# Editing a nanobody against NrdI

The target is the class Ib ribonucleoside-diphosphate reductase assembly flavoprotein NrdI from *Treponema pectinovorum*.

Target sequence: MKIIYATAHGSTRKFLDKLAVTDALELKDGSEKVSEDFILFTPTTGNGLVPENVKTFLKDNHLHLKAVVGNCSSARHAKTFGFAADSISQEYKVPVLFKYEGEGSQSDVTIMKNLIAAW

Starting nanobody, numbered sequentially along the chain: QVQLQESGGGLVQPGGSLRLSCAASGRTFGIETMSWFRQAPGKEREFVATAEWSSGNTFYADSVQGRFTVSRDNAKNTVYLQMNSLKPEDTAVYYCAILRRGSIGSYELYWGQGTQVTVSS

Folding the sequences together gives this model.
Amino acid sequence: MKIIYATAHGSTRKFLDKLAVTDALELKDGSEKVSEDFILFTPTTGNGLVPENVKTFLKDNHLHLKAVVGNCSSARHAKTFGFAADSISQEYKVPVLFKYEGEGSQSDVTIMKNLIAAW
Amino acid sequence: QVQLQESGGGLVQPGGSLRLSCAASGRTFGIETMSWFRQAPGKEREFVATAEWSSGNTFYADSVQGRFTVSRDNAKNTVYLQMNSLKPEDTAVYYCAILRRGSIGSYELYWGQGTQVTVSS
């Protein structure tokens, strides 16, 4: 299963490093194309919105999307925690696999390893 | 802290049906998702279906879409997997799993012990 991600502050990259994922594709402007099934990691922007590069990418590549993982820099904004992942899930009919805060705890790493391995 | 008990597995002919149950007990508040996974002999565990607790949304692996239905009974903290049009390829141990949120930043993943489903002529 391919891992594709967007990041706002490098938190997702640090989490993926903890997961020992070495071949993830980082989205730049979202013009990237993929031909294989993937799990998407995405932050939520400040207003609970999907990042623009993610929106652009999914318009052309959503048929290969199998699940989404949401990140939020702080769970203190509980009303918008992981809203980008929720929006993607509703639009493209894929599950939200997990949501995590910041760079992810060791518990988050353990859980995500188990879930990714089965997806 | 959470105990999961699967039931409903068994031997069935191709084209047949089974209904699996997963009952959760213990600290059952804060459930985020309740999911089904399966593991065939010599293969890795794979996702089958998930039910999101707050939204009520359900999702399925491509291999079971249209044949399997996940549902829940909130009063019993139980989720069901209705499996129709069963194929030999569905033969596996089926596991339920719960992703639970205890407090902010405190997530736990619990697994059941599994129930065997065998689809054979």

All structures and effects on binding here come from a structure prediction model, so treat them as plausible estimates, not measurements.

## T50V/F59L/I104L

In the nanobody's CDR2, T50 grazes target P95, and F59 rests on target K93, V94 and P95. In CDR3, I104 touches target A75. With all three edits, predicted affinity increases, and this variant becomes the baseline for further edits.

The pose shifts: V50 meets target L97, L59 lies against target K66 and P95, and L104 has no stable partner. Framework F37 gains target L115, while D62 loses its salt bridge to target K66. Replacing threonine's hydroxyl with a methyl plausibly suits the nonpolar L97, though no edit is tested alone.

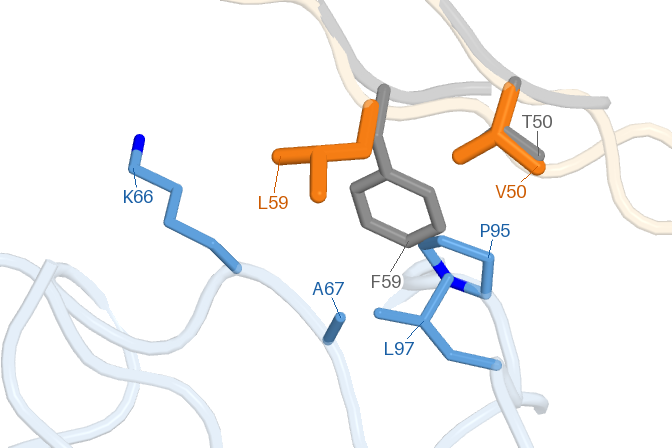
F59L and T50V near target K66, P95 and L97, with old side chains gray, new ones orange and target residues blue. Only one of the repeated predictions is pictured each time, with dashes for its possible hydrogen bonds; the text follows the consensus of the predictions, so the two can differ.

## L59H/R101Q/E108L

L59 contacts target K66 and P95. In CDR3, R101 touches target F81 and hydrogen-bonds to the backbone of target K99, while E108 brushes target I111. The variant scores far below the baseline.

The nanobody docks differently, with H59 now against target S107, T110 and I111, and neither Q101 nor L108 steadily engaged. Changing contacts in both loops may undermine the earlier orientation.

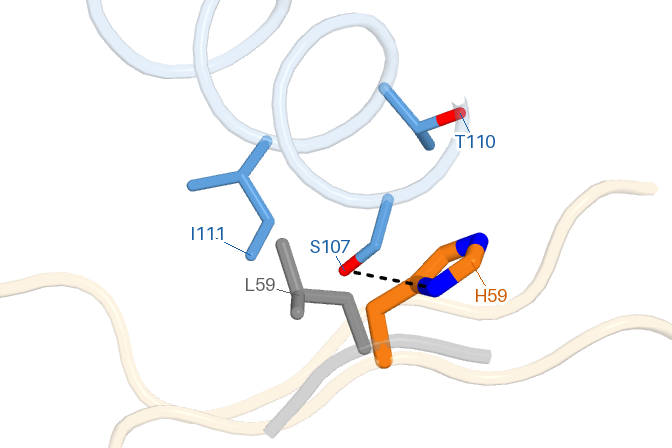
L59H with target S107, T110 and I111.

## E52L/L59S

E52 in CDR2 hydrogen-bonds to target S89 and the V96 backbone and lies against P95 and V96, though near the like-charged D86. L59 covers target K66 and P95.

Predicted affinity decreases sharply, and no reliable pose emerges. Leucine cannot make glutamate's side-chain hydrogen bonds, and serine offers little nonpolar surface, so either edit could be responsible.

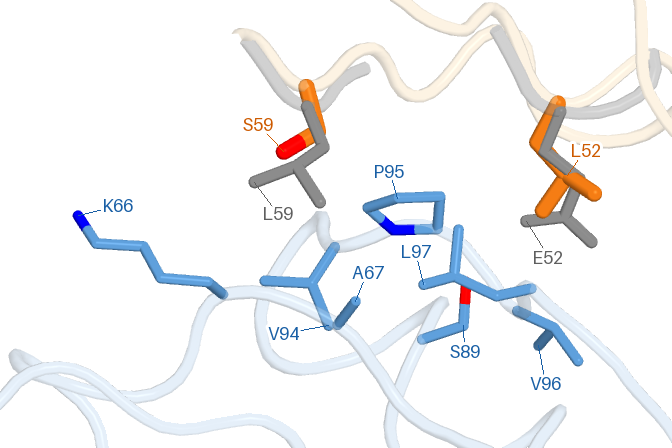
E52L and L59S near target K66, S89, P95 and V96.

## N57W/T58V/L99E

N57 in CDR2 hydrogen-bonds to target S89 and to the backbones of S89 and V94, while nestling against K93 through P95. T58 skims target P95, and L99 in CDR3 leans on target F98.

This is a much poorer predicted binder, with no dependable placement. Tryptophan probably cannot reproduce the small amide's bonds, and glutamate brings a charge to a hydrophobic contact.

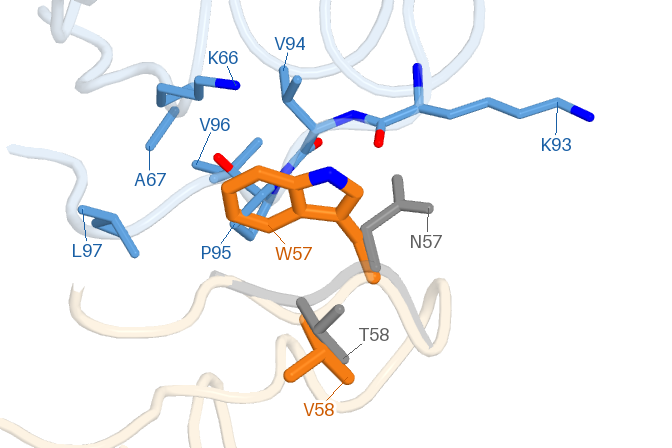
N57W and T58V beside target K93, V94 and P95.

## E52I/S55A/Y107F

E52 bonds to target S89 and V96, and nearby S55 lightly touches that same serine. Y107 in CDR3 sits against target F98 and hydrogen-bonds to the backbone of target K99.

The result scores far below the baseline, and its pose is uncertain. All three edits remove polar groups. Losing the E52 bonds is one plausible cause, as this position also changes in E52L/L59S.

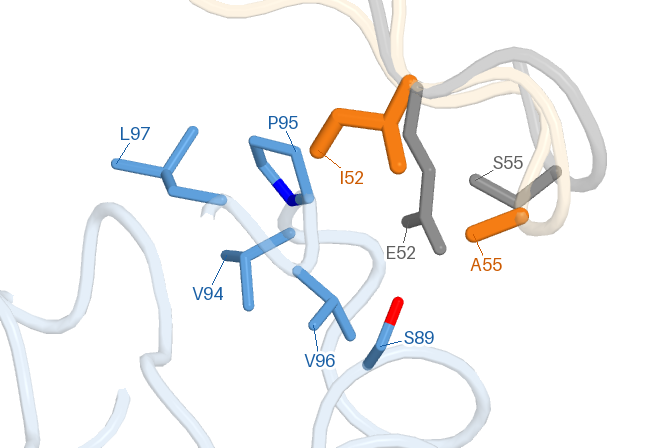
E52I and S55A near target S89, P95 and V96.

## V50T/E52Y/N57L

V50 touches target L97, while E52 and N57 share the hydrogen bonding to target S89, V94 and V96.

A large decrease in predicted affinity follows, and the model cannot place the nanobody reliably. The likely cost is disruption of both halves of that polar network, perhaps compounded by returning a hydroxyl to position 50.

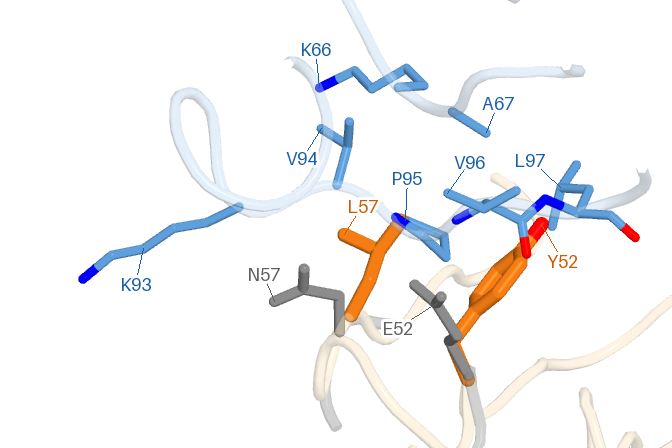
E52Y and N57L along target K93 through L97.

## V50Y/L59Y/L99I

These edits change three aliphatic contacts: V50 with target L97, L59 with target K66 and P95, and L99 with target F98.

The variant is a far poorer predicted binder and lacks a convincing pose. Two tyrosines add considerable bulk and may crowd CDR2 against the target. The effect of the conservative L99I cannot be separated from theirs.

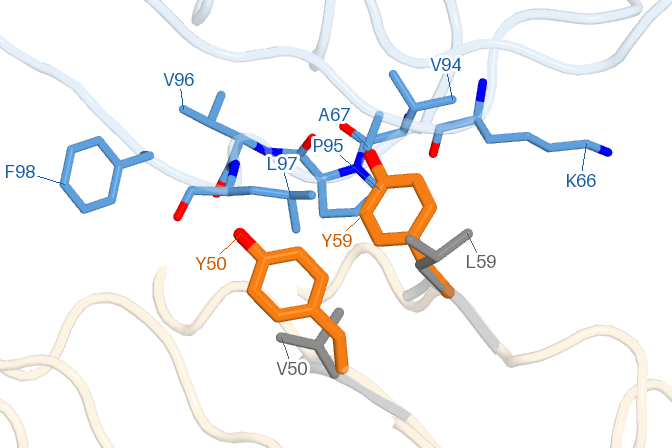
L59Y and V50Y near target K66, P95 and L97.

## V50W/R101D

V50 rests against target L97, and R101 reaches target F81 and the K99 backbone.

Predicted affinity decreases steeply, leaving no trustworthy pose. Tryptophan may be too large for position 50, as suspected for tyrosine, but shortening residue 101 and reversing its charge could also matter.

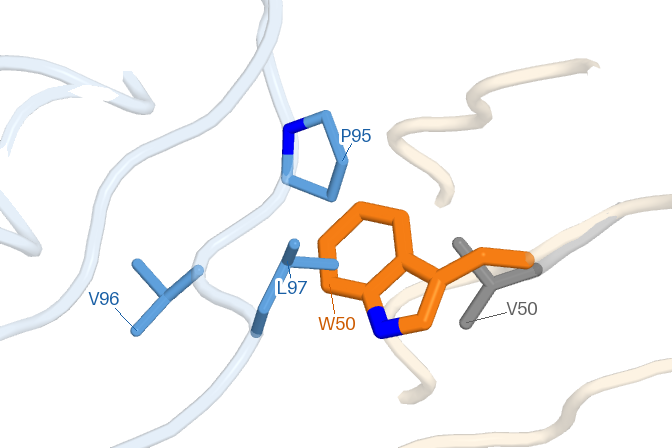
V50W beside target P95, V96 and L97.

## E52A/Y107V

E52 supplies hydrogen bonds to target S89 and V96, while Y107 engages target F98 and K99.

With both side chains shortened, the nanobody scores far below the baseline and has no well-defined placement. Alanine loses the carboxylate, and valine may be too short to cover target F98.

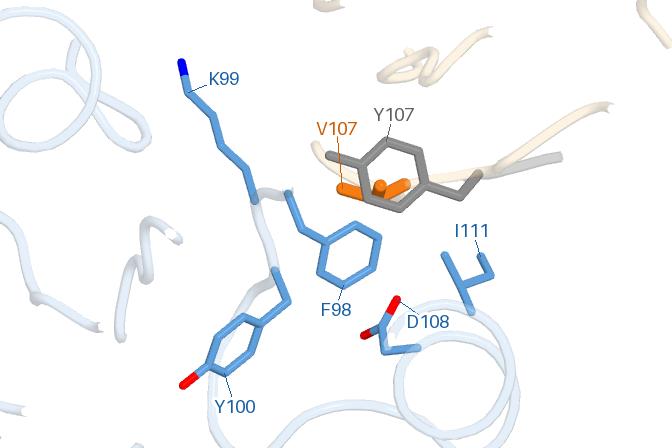
Y107V with target F98, K99 and I111.

## N57D/L59Y

N57 bonds to target S89 and V94, and L59 sits alongside on target K66 and P95. The pair of edits gives a much poorer predicted binder.

In a shifted pose, D57 has no lasting contact, while Y59 bonds to target S89 and covers K93 through P95. Nanobody D62 regains its salt bridge to target K66, but V50 loses target L97. Aspartate matches asparagine in size yet lacks its hydrogen-bond donor, which may explain why it disengages.

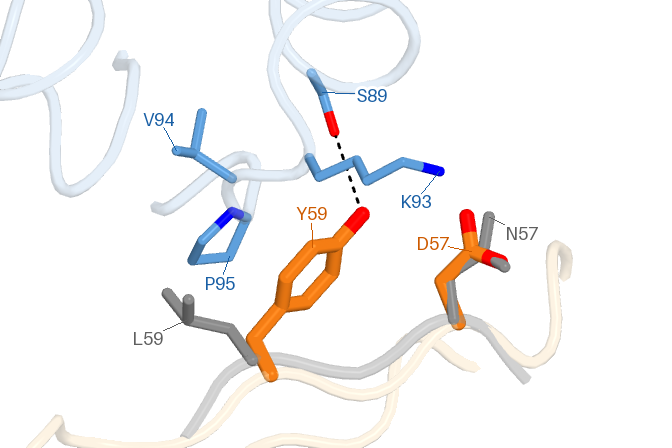
L59Y and N57D near target S89, K93, V94 and P95.

## E52W/N57I/L109Q

E52 and N57 hold target S89 and the nearby backbone, while L109 in CDR3 touches target I111 on a helix.

The variant scores far below the baseline, with its docking unresolved. The chemistry seems mismatched in both places: hydrophobic groups replace hydrogen-bonding ones, and a polar amide replaces a hydrophobic contact.

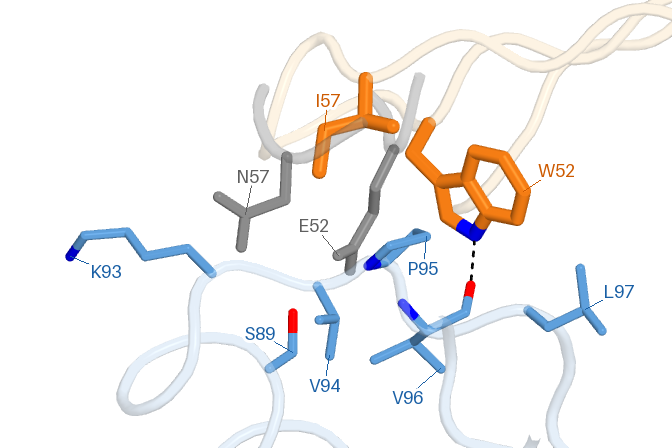
E52W and N57I near target S89, V94 and V96.

## L59F/L99Q/Y107F

L59 meets target K66 and P95. L99 and Y107 both press on target F98, with Y107 also bonding to the target K99 backbone.

Predicted affinity decreases greatly, and no clear pose results. Phenylalanine at 59 makes contacts in the starting design, so suspicion falls more on the polar glutamine beside target F98, although the edits are not separated.

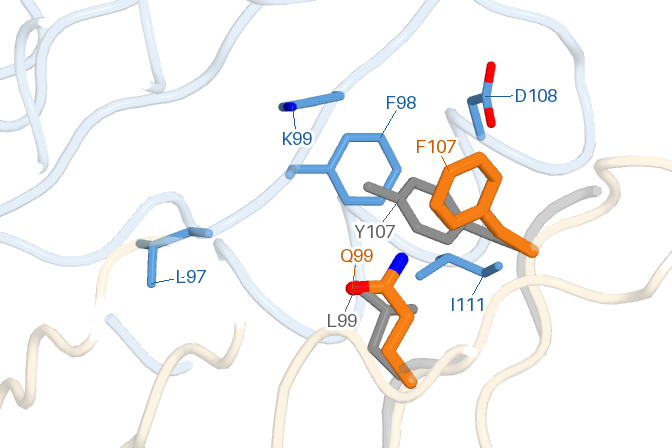
Y107F and L99Q around target F98, K99 and I111.

## T33G/S55T/L99V

T33 in CDR1 makes only glancing contact with target V96 and L97, as S55 does with target S89. L99 lies on target F98.

This too is a far poorer predicted binder, without a reliable pose to explain why. Glycine may loosen CDR1, or valine may fall short of target F98.

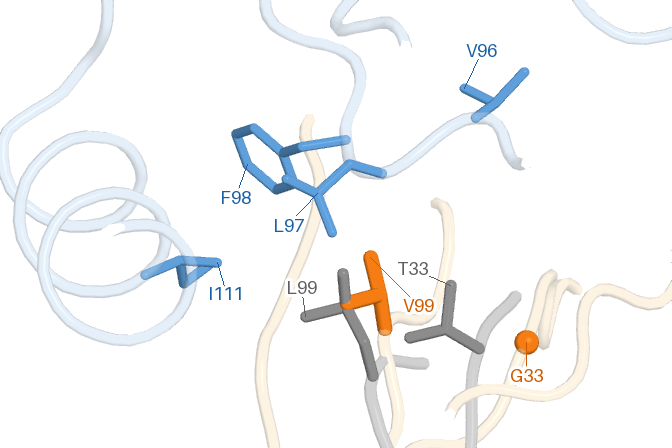
L99V and T33G near target V96, L97 and F98.

## L99I/Y107R

L99 and Y107 share target F98, and the tyrosine also bonds to the backbone of target K99. The variant scores above the baseline and replaces it, so both edits carry forward.

I99 keeps target F98 and adds L115, while R107 still lies against F98. Nanobody T33 now settles on target L97, and L109 gains target N114. Residues 101 and 107 both lose their bonds to the target K99 backbone, suggesting that these are dispensable. Broader packing plausibly explains the gain, though neither edit can take sole credit.

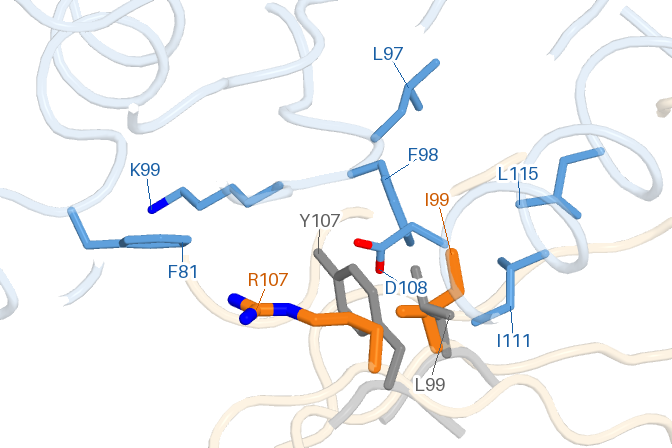
Y107R and L99I with target F98, K99, I111 and L115.

## T33V/I99R

In the new baseline, T33 contacts target L97, and I99 spans target F98 and L115.

Predicted affinity decreases sharply, and the pose becomes uncertain. Arginine probably brings too much length and charge to this hydrophobic patch, although the loss of the T33 hydroxyl may contribute.

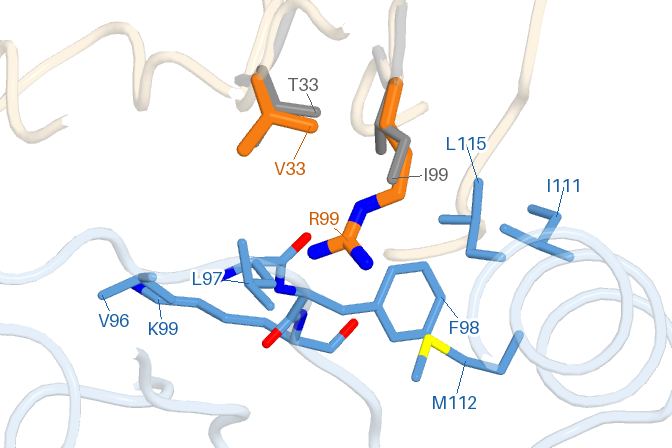
I99R and T33V near target L97, F98 and L115.

## V50T/I99L

Both edits restore starting residues, replacing V50 against target L97 and I99 against target F98 and L115.

The variant scores far below the baseline and cannot be placed with confidence. Since sizes hardly change, this suggests that nonpolar character at 50, side-chain shape at 99, or both matter considerably.

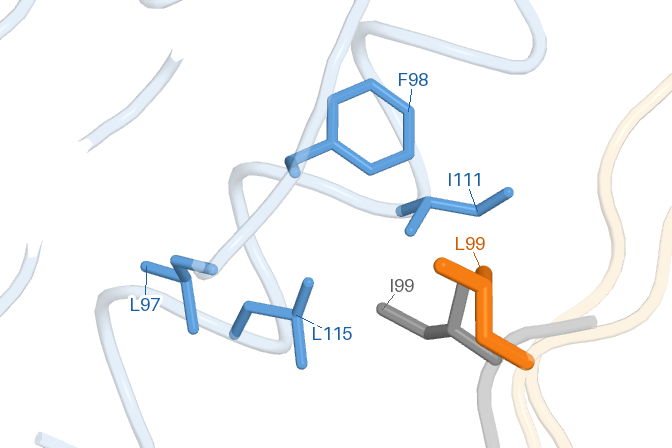
I99L beside target L97, F98, I111 and L115.

## The final design: T50V/F59L/L99I/I104L/Y107R

The best design overall carries these five edits and is a far better predicted binder than the starting nanobody.

Final sequence: QVQLQESGGGLVQPGGSLRLSCAASGRTFGIETMSWFRQAPGKEREFVAVAEWSSGNTLYADSVQGRFTVSRDNAKNTVYLQMNSLKPEDTAVYYCAIIRRGSLGSRELYWGQGTQVTVSS

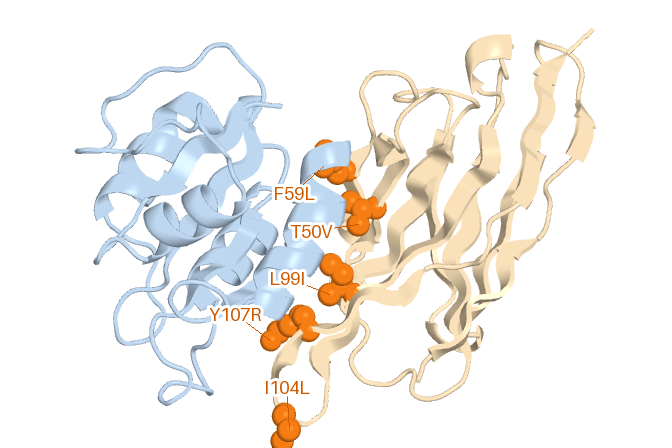
The final complex, with the target pale blue, the nanobody pale orange and side chains that differ from the start as orange spheres.

## What this target wants from a binder

The predictions favor a polar anchor in CDR2, where E52 and N57 hydrogen-bond to target S89 and the backbone at V94 and V96. Every variant that replaces either fares much worse, even though E52 sits near the acidic target D86.

Around that anchor, they favor modestly sized aliphatic side chains: V50 on target L97, L59 on target K66 and P95, I99 on target F98 and L115, and L109 on target I111, N114 and L115. Framework F37 and F47 extend the interface over target L115, A118 and W119. Nanobody position 107 can cover target F98 with either tyrosine or arginine.

The predictions argue against large aromatics at nanobody position 50, polar or charged residues at 99, hydrophobic replacements at 52 or 57, and aspartate at 57. Because every variant combines edits, these preferences for single positions remain inferences.